# Replacements in a nanobody against a DUF4387 domain-containing protein

Our target was a DUF4387 domain-containing protein: MSKLVELASTIRSKNAGVDHITFDILFSDPAAYEQVKASHVLTPERVAGLYHVAPERVVRFVTFDPARAIKFTIRRDQPSGSPGEGDVMGSQQYAPLLDLEVSG

Our starting binder was this nanobody, numbered sequentially along its chain: EVQLVESGGGLVQPGGSLTLSCAASGFTSTFDFMAWYRQAPGKKRELVAGVFDDGLTNYMDSVKGRFTISRDNAKNSVYLQMNSLRAEDTAVYYCAAYFLTYNDETPDYWGQGTLVTVSS

Predicted complex (target, then binder):
Amino acid sequence: MSKLVELASTIRSKNAGVDHITFDILFSDPAAYEQVKASHVLTPERVAGLYHVAPERVVRFVTFDPARAIKFTIRRDQPSGSPGEGDVMGSQQYAPLLDLEVSG
Amino acid sequence: EVQLVESGGGLVQPGGSLTLSCAASGFTSTFDFMAWYRQAPGKKRELVAGVFDDGLTNYMDSVKGRFTISRDNAKNSVYLQMNSLRAEDTAVYYCAAYFLTYNDETPDYWGQGTLVTVSS
């Protein structure tokens, strides 16, 4: 078992508009990329669970083989009151991805 | 019709540098991903470097630290700065551009190619 952070060359997140956040996982090693894809450690359901959001909040999930990239987008939860206020997702962007256990 | 036009190839000695340029002709939306591929004689065409429209880059291992990819979204142009060139970098270099869809494996556009020869 390896951690995702040990297999990926880049793990990052960024805001995508006012209420979305996009995550990027890039791999320089083709074997590591294929291992992560085959493990299904990163799927829409798994990332929804990891980020404690309803599955429909994962509004985009793409595996892009030419760049050896897995990219997904989550629509932030909106707490009662105002947009952008005190959301766990705003304070814990890519960190939960680092220690994901990958089989193989 | 949209065409990708490369320039900047040529003959260079080992350790030398070249800058490849590629520009899209015609009107089109900003490409989601632009890349440089290369094909050496007798080998399969392989991705050398790519850059997403937000600036995120990826490189093959053998060129990391020596090559730098960049793009100009307004011009739909992509550039490859190649430093510390080696004989094994000799190939025809192709510009490629994508509008990403789910599970894309083939570029929407290819350039004609520009030859880079690294030789004493």

Every structure and binding outcome you will meet was computed, and none was measured.

## Phe52His + Asn58Tyr

We began in the binder's CDR2, with no trustworthy contacts because the starting design, our baseline, had no reliable placement on the target. With these replacements, binding was predicted to be poorer. The variant's placement was uncertain too, and the baseline stayed.

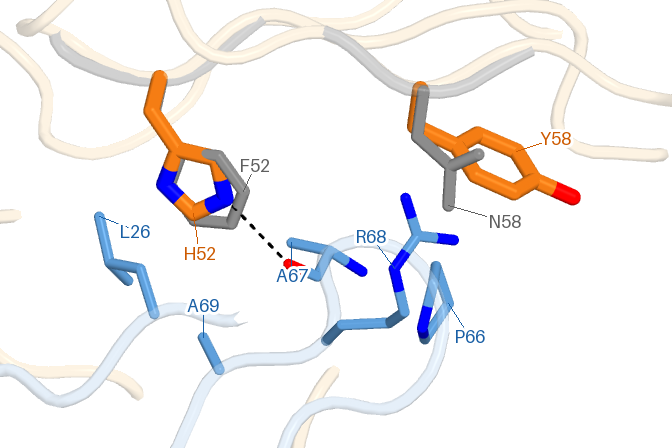
Phe52His + Asn58Tyr, old side chains gray and new ones orange, with target Leu26, Pro66, Ala67 and Arg68 in blue. In every panel, a dashed line is a polar contact in that particular model; some don't hold up in repeat predictions, and the text doesn't count them.

## Asn58Glu + Tyr98Gln

This trial put an acid in CDR2 and took an aromatic ring from CDR3. So, variant versus baseline: the variant was expected to bind more weakly. No dependable structure emerged to tell us why.

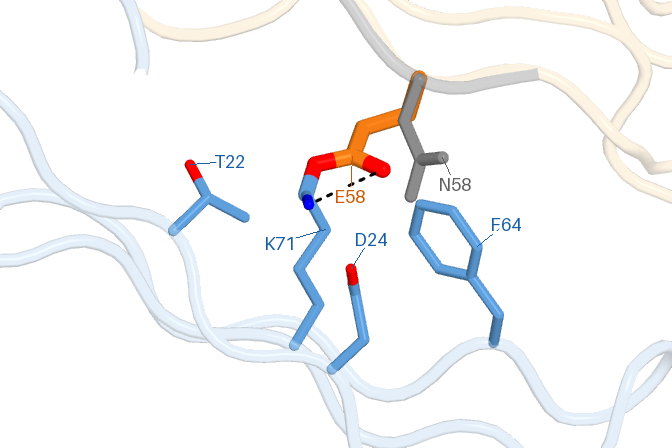
Asn58Glu with target Thr22, Asp24, Phe64 and Lys71.

## Leu56Tyr + Tyr98Arg

Here CDR2 gained a ring, while CDR3 traded one for a positive charge. The modelled complex formed less readily. Its geometry remained unsettled, and neither replacement could be singled out.

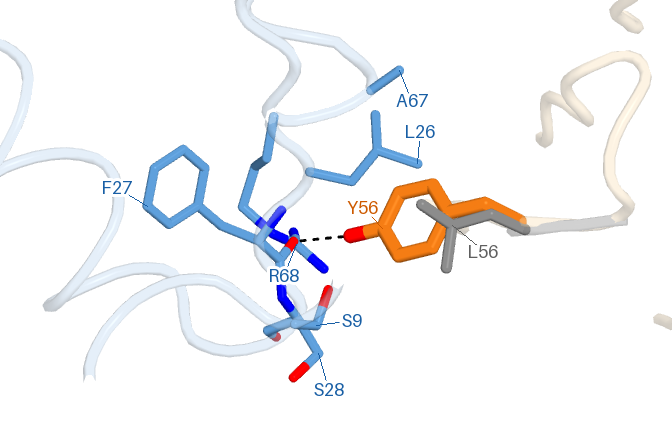
Leu56Tyr with target Leu26, Phe27, Ala67 and Arg68.

## Leu56Arg + Tyr98Phe

Now the charge went to binder position 56, and Tyr98 lost only its hydroxyl. The prediction was impaired binding, again without contacts firm enough to interpret.

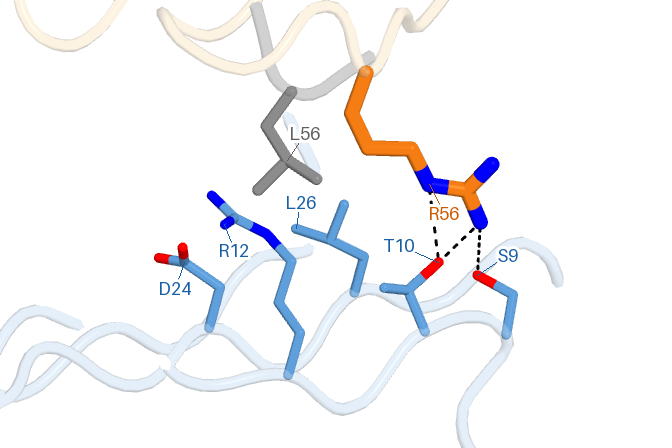
Leu56Arg with target Arg12, Asp24 and Leu26.

## Phe33Asp + Tyr98Leu

This pair removed aromatic rings from both CDR1 and CDR3. Computed affinity went down. Losing broad packing surfaces may have mattered, but we had no secure structure to check.

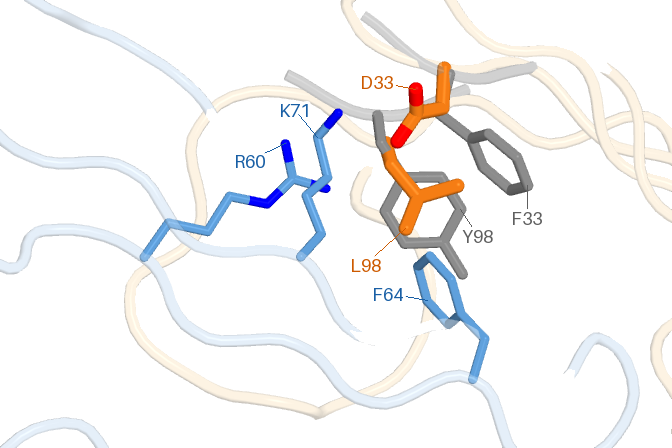
Phe33Asp + Tyr98Leu with target Arg60, Phe64 and Lys71.

## Tyr59Arg + Leu100Phe

Next, a CDR2 ring gave way to a charge, and a CDR3 leucine became aromatic. The pair appeared inconsequential for predicted binding. Docking stayed ambiguous, and we kept the baseline.

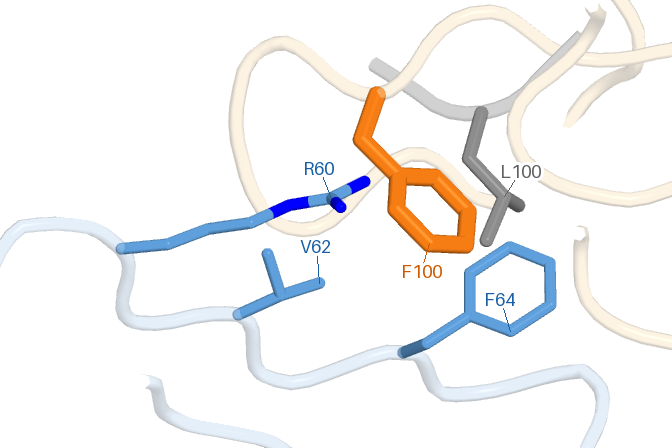
Leu100Phe with target Arg60, Val62 and Phe64.

## Asp54Ala + Thr57Phe

Both replacements made CDR2 more hydrophobic. Binding was expected to be comparable, so neither was kept. Binder Ala54 found no lasting partner and Phe57 only grazed target Leu26, perhaps burying too little surface to help.

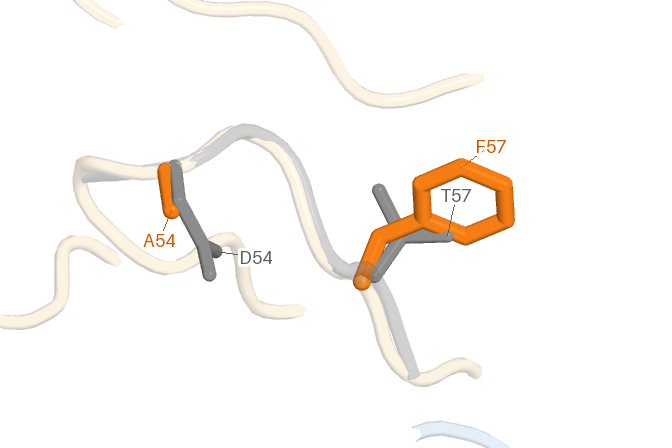
Asp54Ala + Thr57Phe, with no target residue near enough to draw.

## Leu56Trp + Tyr102Val

What about more bulk in CDR2 and less in CDR3? Variant and baseline were predicted to bind about equally. Where the tryptophan would rest remained unclear, and the baseline stood.

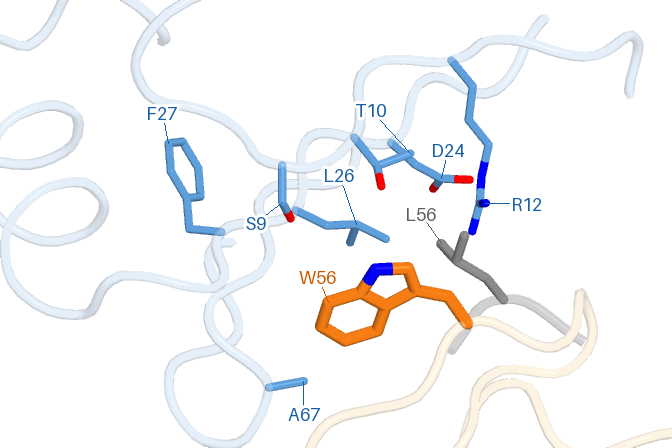
Leu56Trp with target Arg12, Asp24, Leu26 and Phe27.

## Phe33Asn + Tyr98Phe

The binder's Phe33 became a small amide, while position 98 kept a ring without its hydroxyl. In the calculation, the complex formed less readily. There were no reliable contacts to explain it, although both pairs that made position 33 polar had now lost ground.

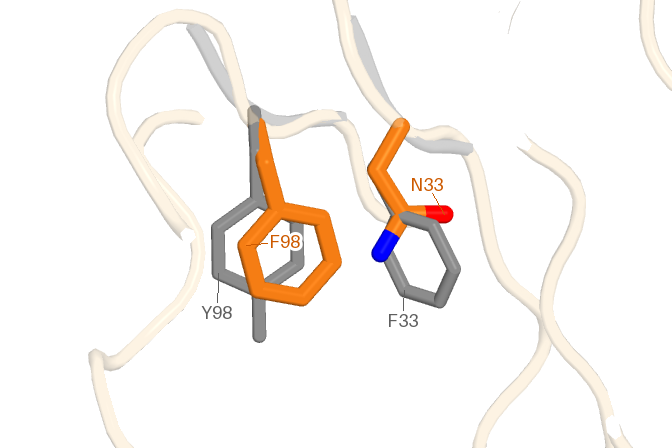
Phe33Asn + Tyr98Phe, with no target residue within drawing range.

## Asn103Ser + Asp104Phe

Within CDR3, an amide shrank and its acidic neighbour became aromatic. The computed result was essentially unaltered binding, and we retained the starting design. Binder Ser103 made no consistent contact, but Phe104 lay against target Val62 and Phe64. Those nonpolar strand residues were plausible partners, yet reaching them brought no clear gain.

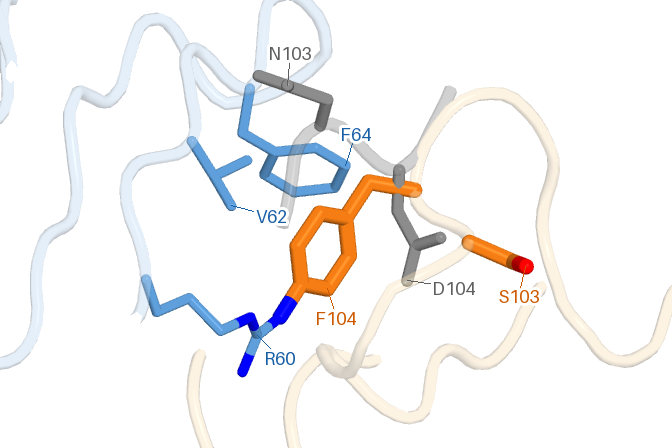
Asn103Ser + Asp104Phe with target Arg60, Val62 and Phe64.

## Tyr102Glu + Asp104Leu

Neither old residue had known contacts; this pair effectively moved an acid along CDR3 and left a leucine behind. Predicted affinity went up, and the variant became our baseline.

Binder Leu104 settled against target Val62 and Phe64, while Glu102 had no regular partner. Leucine probably suited that greasy patch better than aspartate, which is costly to strip of water. But phenylalanine had reached the same patch without a gain, so side-chain shape or the accompanying replacement may also have counted.

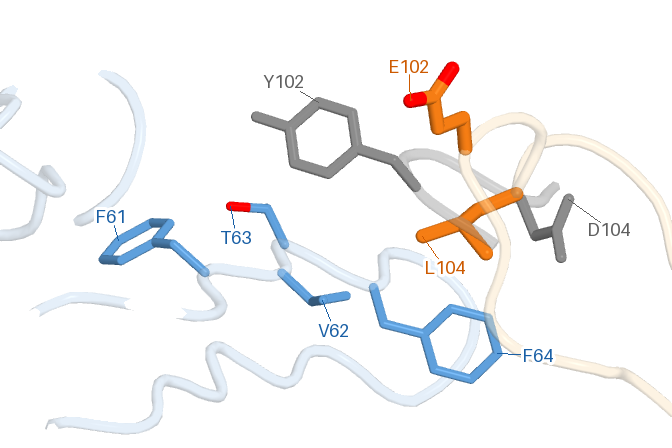
Tyr102Glu + Asp104Leu with target Phe61, Val62, Thr63 and Phe64.

## Phe52Trp + Leu56Gln

In this baseline, binder Phe52 touched target Phe64, Ala67, Ala69 and Lys71, and binder Leu56 rested on target Arg12, Asp24 and Leu26. Replacing both appeared detrimental to modelled binding.

The binder shifted. Its Trp52 met target Leu26, Ala67 and Ala69, while Gln56 kept Leu26 and hydrogen-bonded to target Ser9 and Thr10. Binder Tyr98 also came away from target Pro66. The new hydrogen bonds apparently did not repay the lost packing.

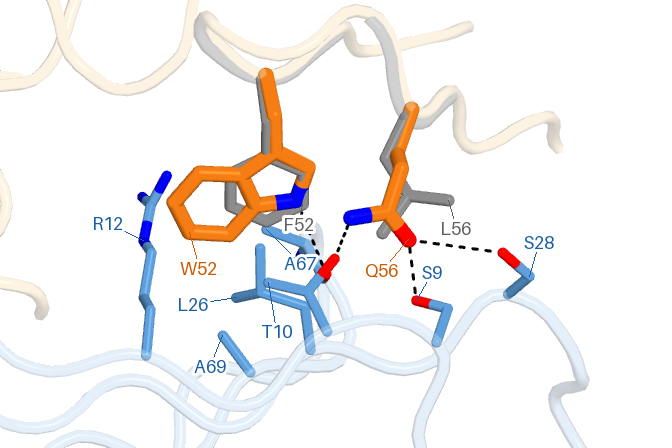
Phe52Trp + Leu56Gln with target Ser9, Thr10, Leu26, Ala67 and Ala69.

## Phe33Met + Leu56Tyr

Binder Phe33 sat against target Phe64 and Ala67, with Leu56 across target Arg12, Asp24 and Leu26. With both replaced, binding was predicted to be far poorer. The complex no longer had a credible arrangement. Flexible methionine may have been a poor substitute for the ring, or tyrosine an awkward fit.

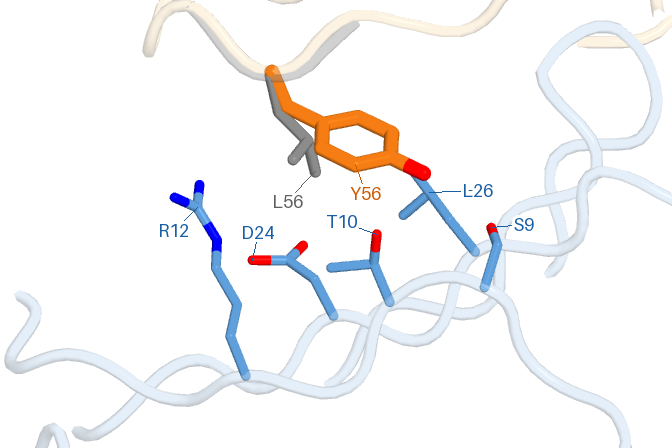
Leu56Tyr with target Arg12, Asp24 and Leu26.

## Asn58Arg + Leu100Val

Binder Asn58 hydrogen-bonded to the backbone of target Phe27 and Ala67. Binder Leu100 touched target Phe64, and its backbone bonded to target Arg60. Against the baseline, the variant was expected to bind far more weakly. Its placement became uncertain, so we could only guess that arginine was too bulky or valine too short.

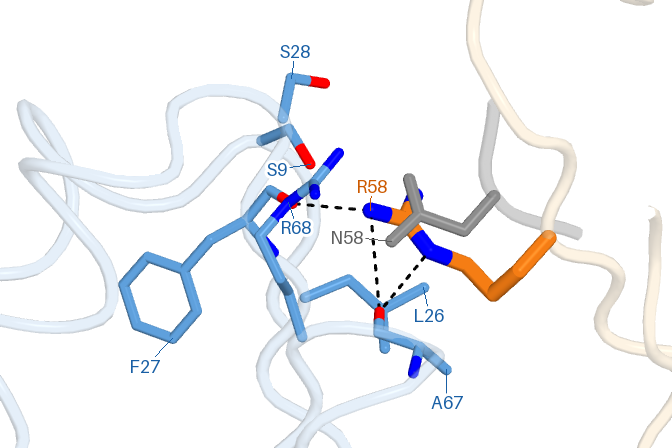
Asn58Arg with target Phe27, Ala67 and Arg68.

## Phe52Ile + Leu104Met

Both old residues leaned on target Phe64, with binder Phe52 also reaching target Ala67, Ala69 and Lys71, and Leu104 reaching target Val62. Upon replacement, the modelled complex formed less readily, and no new contacts could be trusted. Both positions had stayed nonpolar, suggesting that shape mattered too.

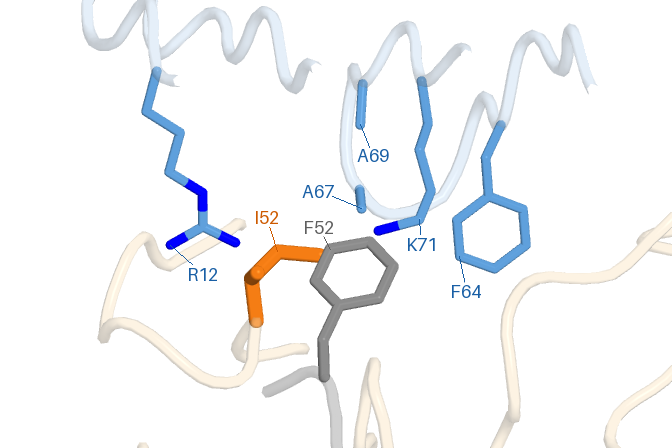
Phe52Ile with target Phe64, Ala67, Ala69 and Lys71.

## Asn58Lys + Tyr98Phe

Binder Asn58 held the target backbone at Phe27 and Ala67, while Tyr98 covered target Phe64 and Pro66. The prediction was improved binding, and both replacements entered the baseline.

Lys58 preserved those hydrogen bonds despite the nearby positive charge of target Arg68, and Phe98 preserved the ring's packing. Elsewhere, binder Asp32 gained a salt bridge to target Arg60, and binder Leu47 left target Pro66. Lysine's flexible reach and ammonium group may have suited the backbone carbonyls. Tyr98Phe had appeared in two losing pairs on the starting design, so its partner or background probably mattered.

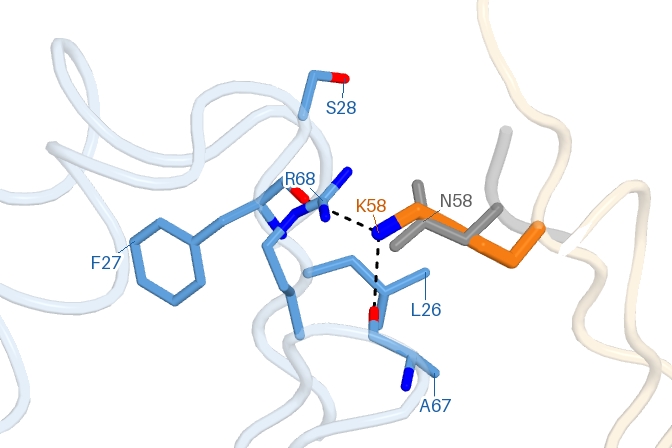
Asn58Lys with target Phe27, Ala67 and Arg68.

## Leu100Ile + Thr106Ile

Binder Leu100 now touched target Phe64 and Lys71, and Thr106 had no persistent contact. With isoleucine at both CDR3 positions, computed affinity went up, giving us a new baseline.

Ile100 kept both partners, added target Val62 and hydrogen-bonded through its backbone to target Arg60; Ile106 remained unengaged. The binder's framework Tyr37 gained a hydrogen bond to the target's Pro66 backbone, and binder Phe52 and Lys58 gained packing against target Leu26 and Ala67, respectively. The Asp32 salt bridge disappeared, as did Leu104's contact with target Phe64. Different branching may have reseated the loop, though neither replacement was tested alone.

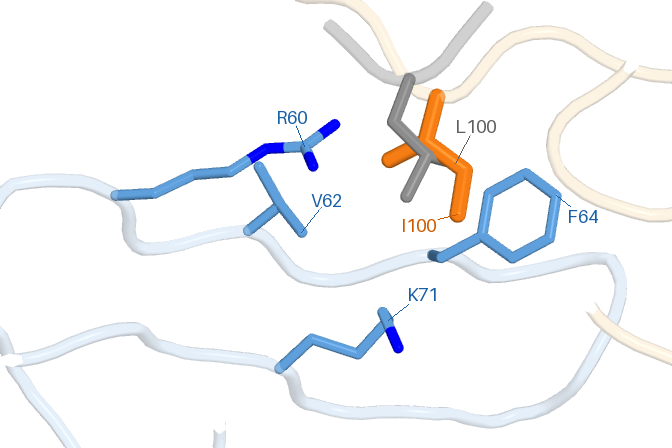
Leu100Ile with target Arg60, Val62, Phe64 and Lys71.

## Thr101Asp + Asp108Glu

Neither of these CDR3 residues had a stable hold on the target. Replacing them appeared beneficial to predicted binding, and both changes were kept.

Binder Asp101 only brushed target Arg60, and Glu108 found no firm contact. However, binder Ile100 and Leu104 now packed against Arg60, and Ile106 reached target Phe64. Meanwhile, binder Phe52 lost target Leu26, and Ile100 lost target Val62. The benefit may have been indirect, through loop rearrangement or a loose attraction to the arginine.

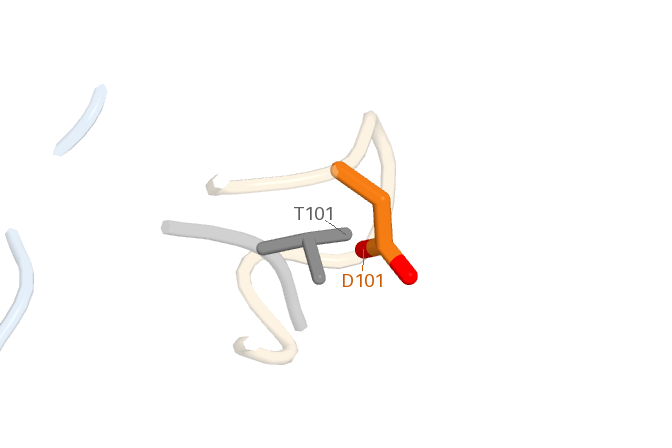
Thr101Asp, with no target residue close enough to show.

## What this target wanted

That variant was the overall best, predicted to bind far better than the start. It carried Asn58Lys + Tyr98Phe + Leu100Ile + Thr101Asp + Tyr102Glu + Asp104Leu + Thr106Ile + Asp108Glu.

Its sequence was: EVQLVESGGGLVQPGGSLTLSCAASGFTSTFDFMAWYRQAPGKKRELVAGVFDDGLTKYMDSVKGRFTISRDNAKNSVYLQMNSLRAEDTAVYYCAAFFIDENLEIPEYWGQGTLVTVSS

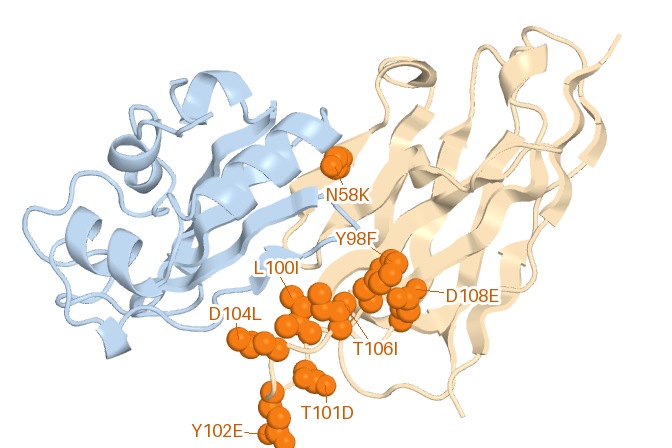
The final complex, target pale blue and binder pale orange, with side chains changed from the start as orange spheres.

The predictions favored a nonpolar cluster around target Phe64: phenylalanines at binder positions 33, 52 and 98, isoleucines at 100 and 106, and Leu104 alongside on target Arg60. Binder Leu56 covered the target's Arg12, Asp24 and Leu26.

They also favored polar anchors around that packing. Binder Tyr37 and Lys58 bonded to the target backbone, while binder Asp54 formed a salt bridge with target Arg12 and a backbone hydrogen bond to target Lys14, despite sitting near the target's acidic Asp24.

Since all replacements came in pairs, the warnings were provisional. The predictions argued against removing the binder's rings at 33 and 98, exchanging Phe52, placing tyrosine, arginine or glutamine at 56, placing tyrosine, glutamate or arginine at 58, and shortening position 100 to valine.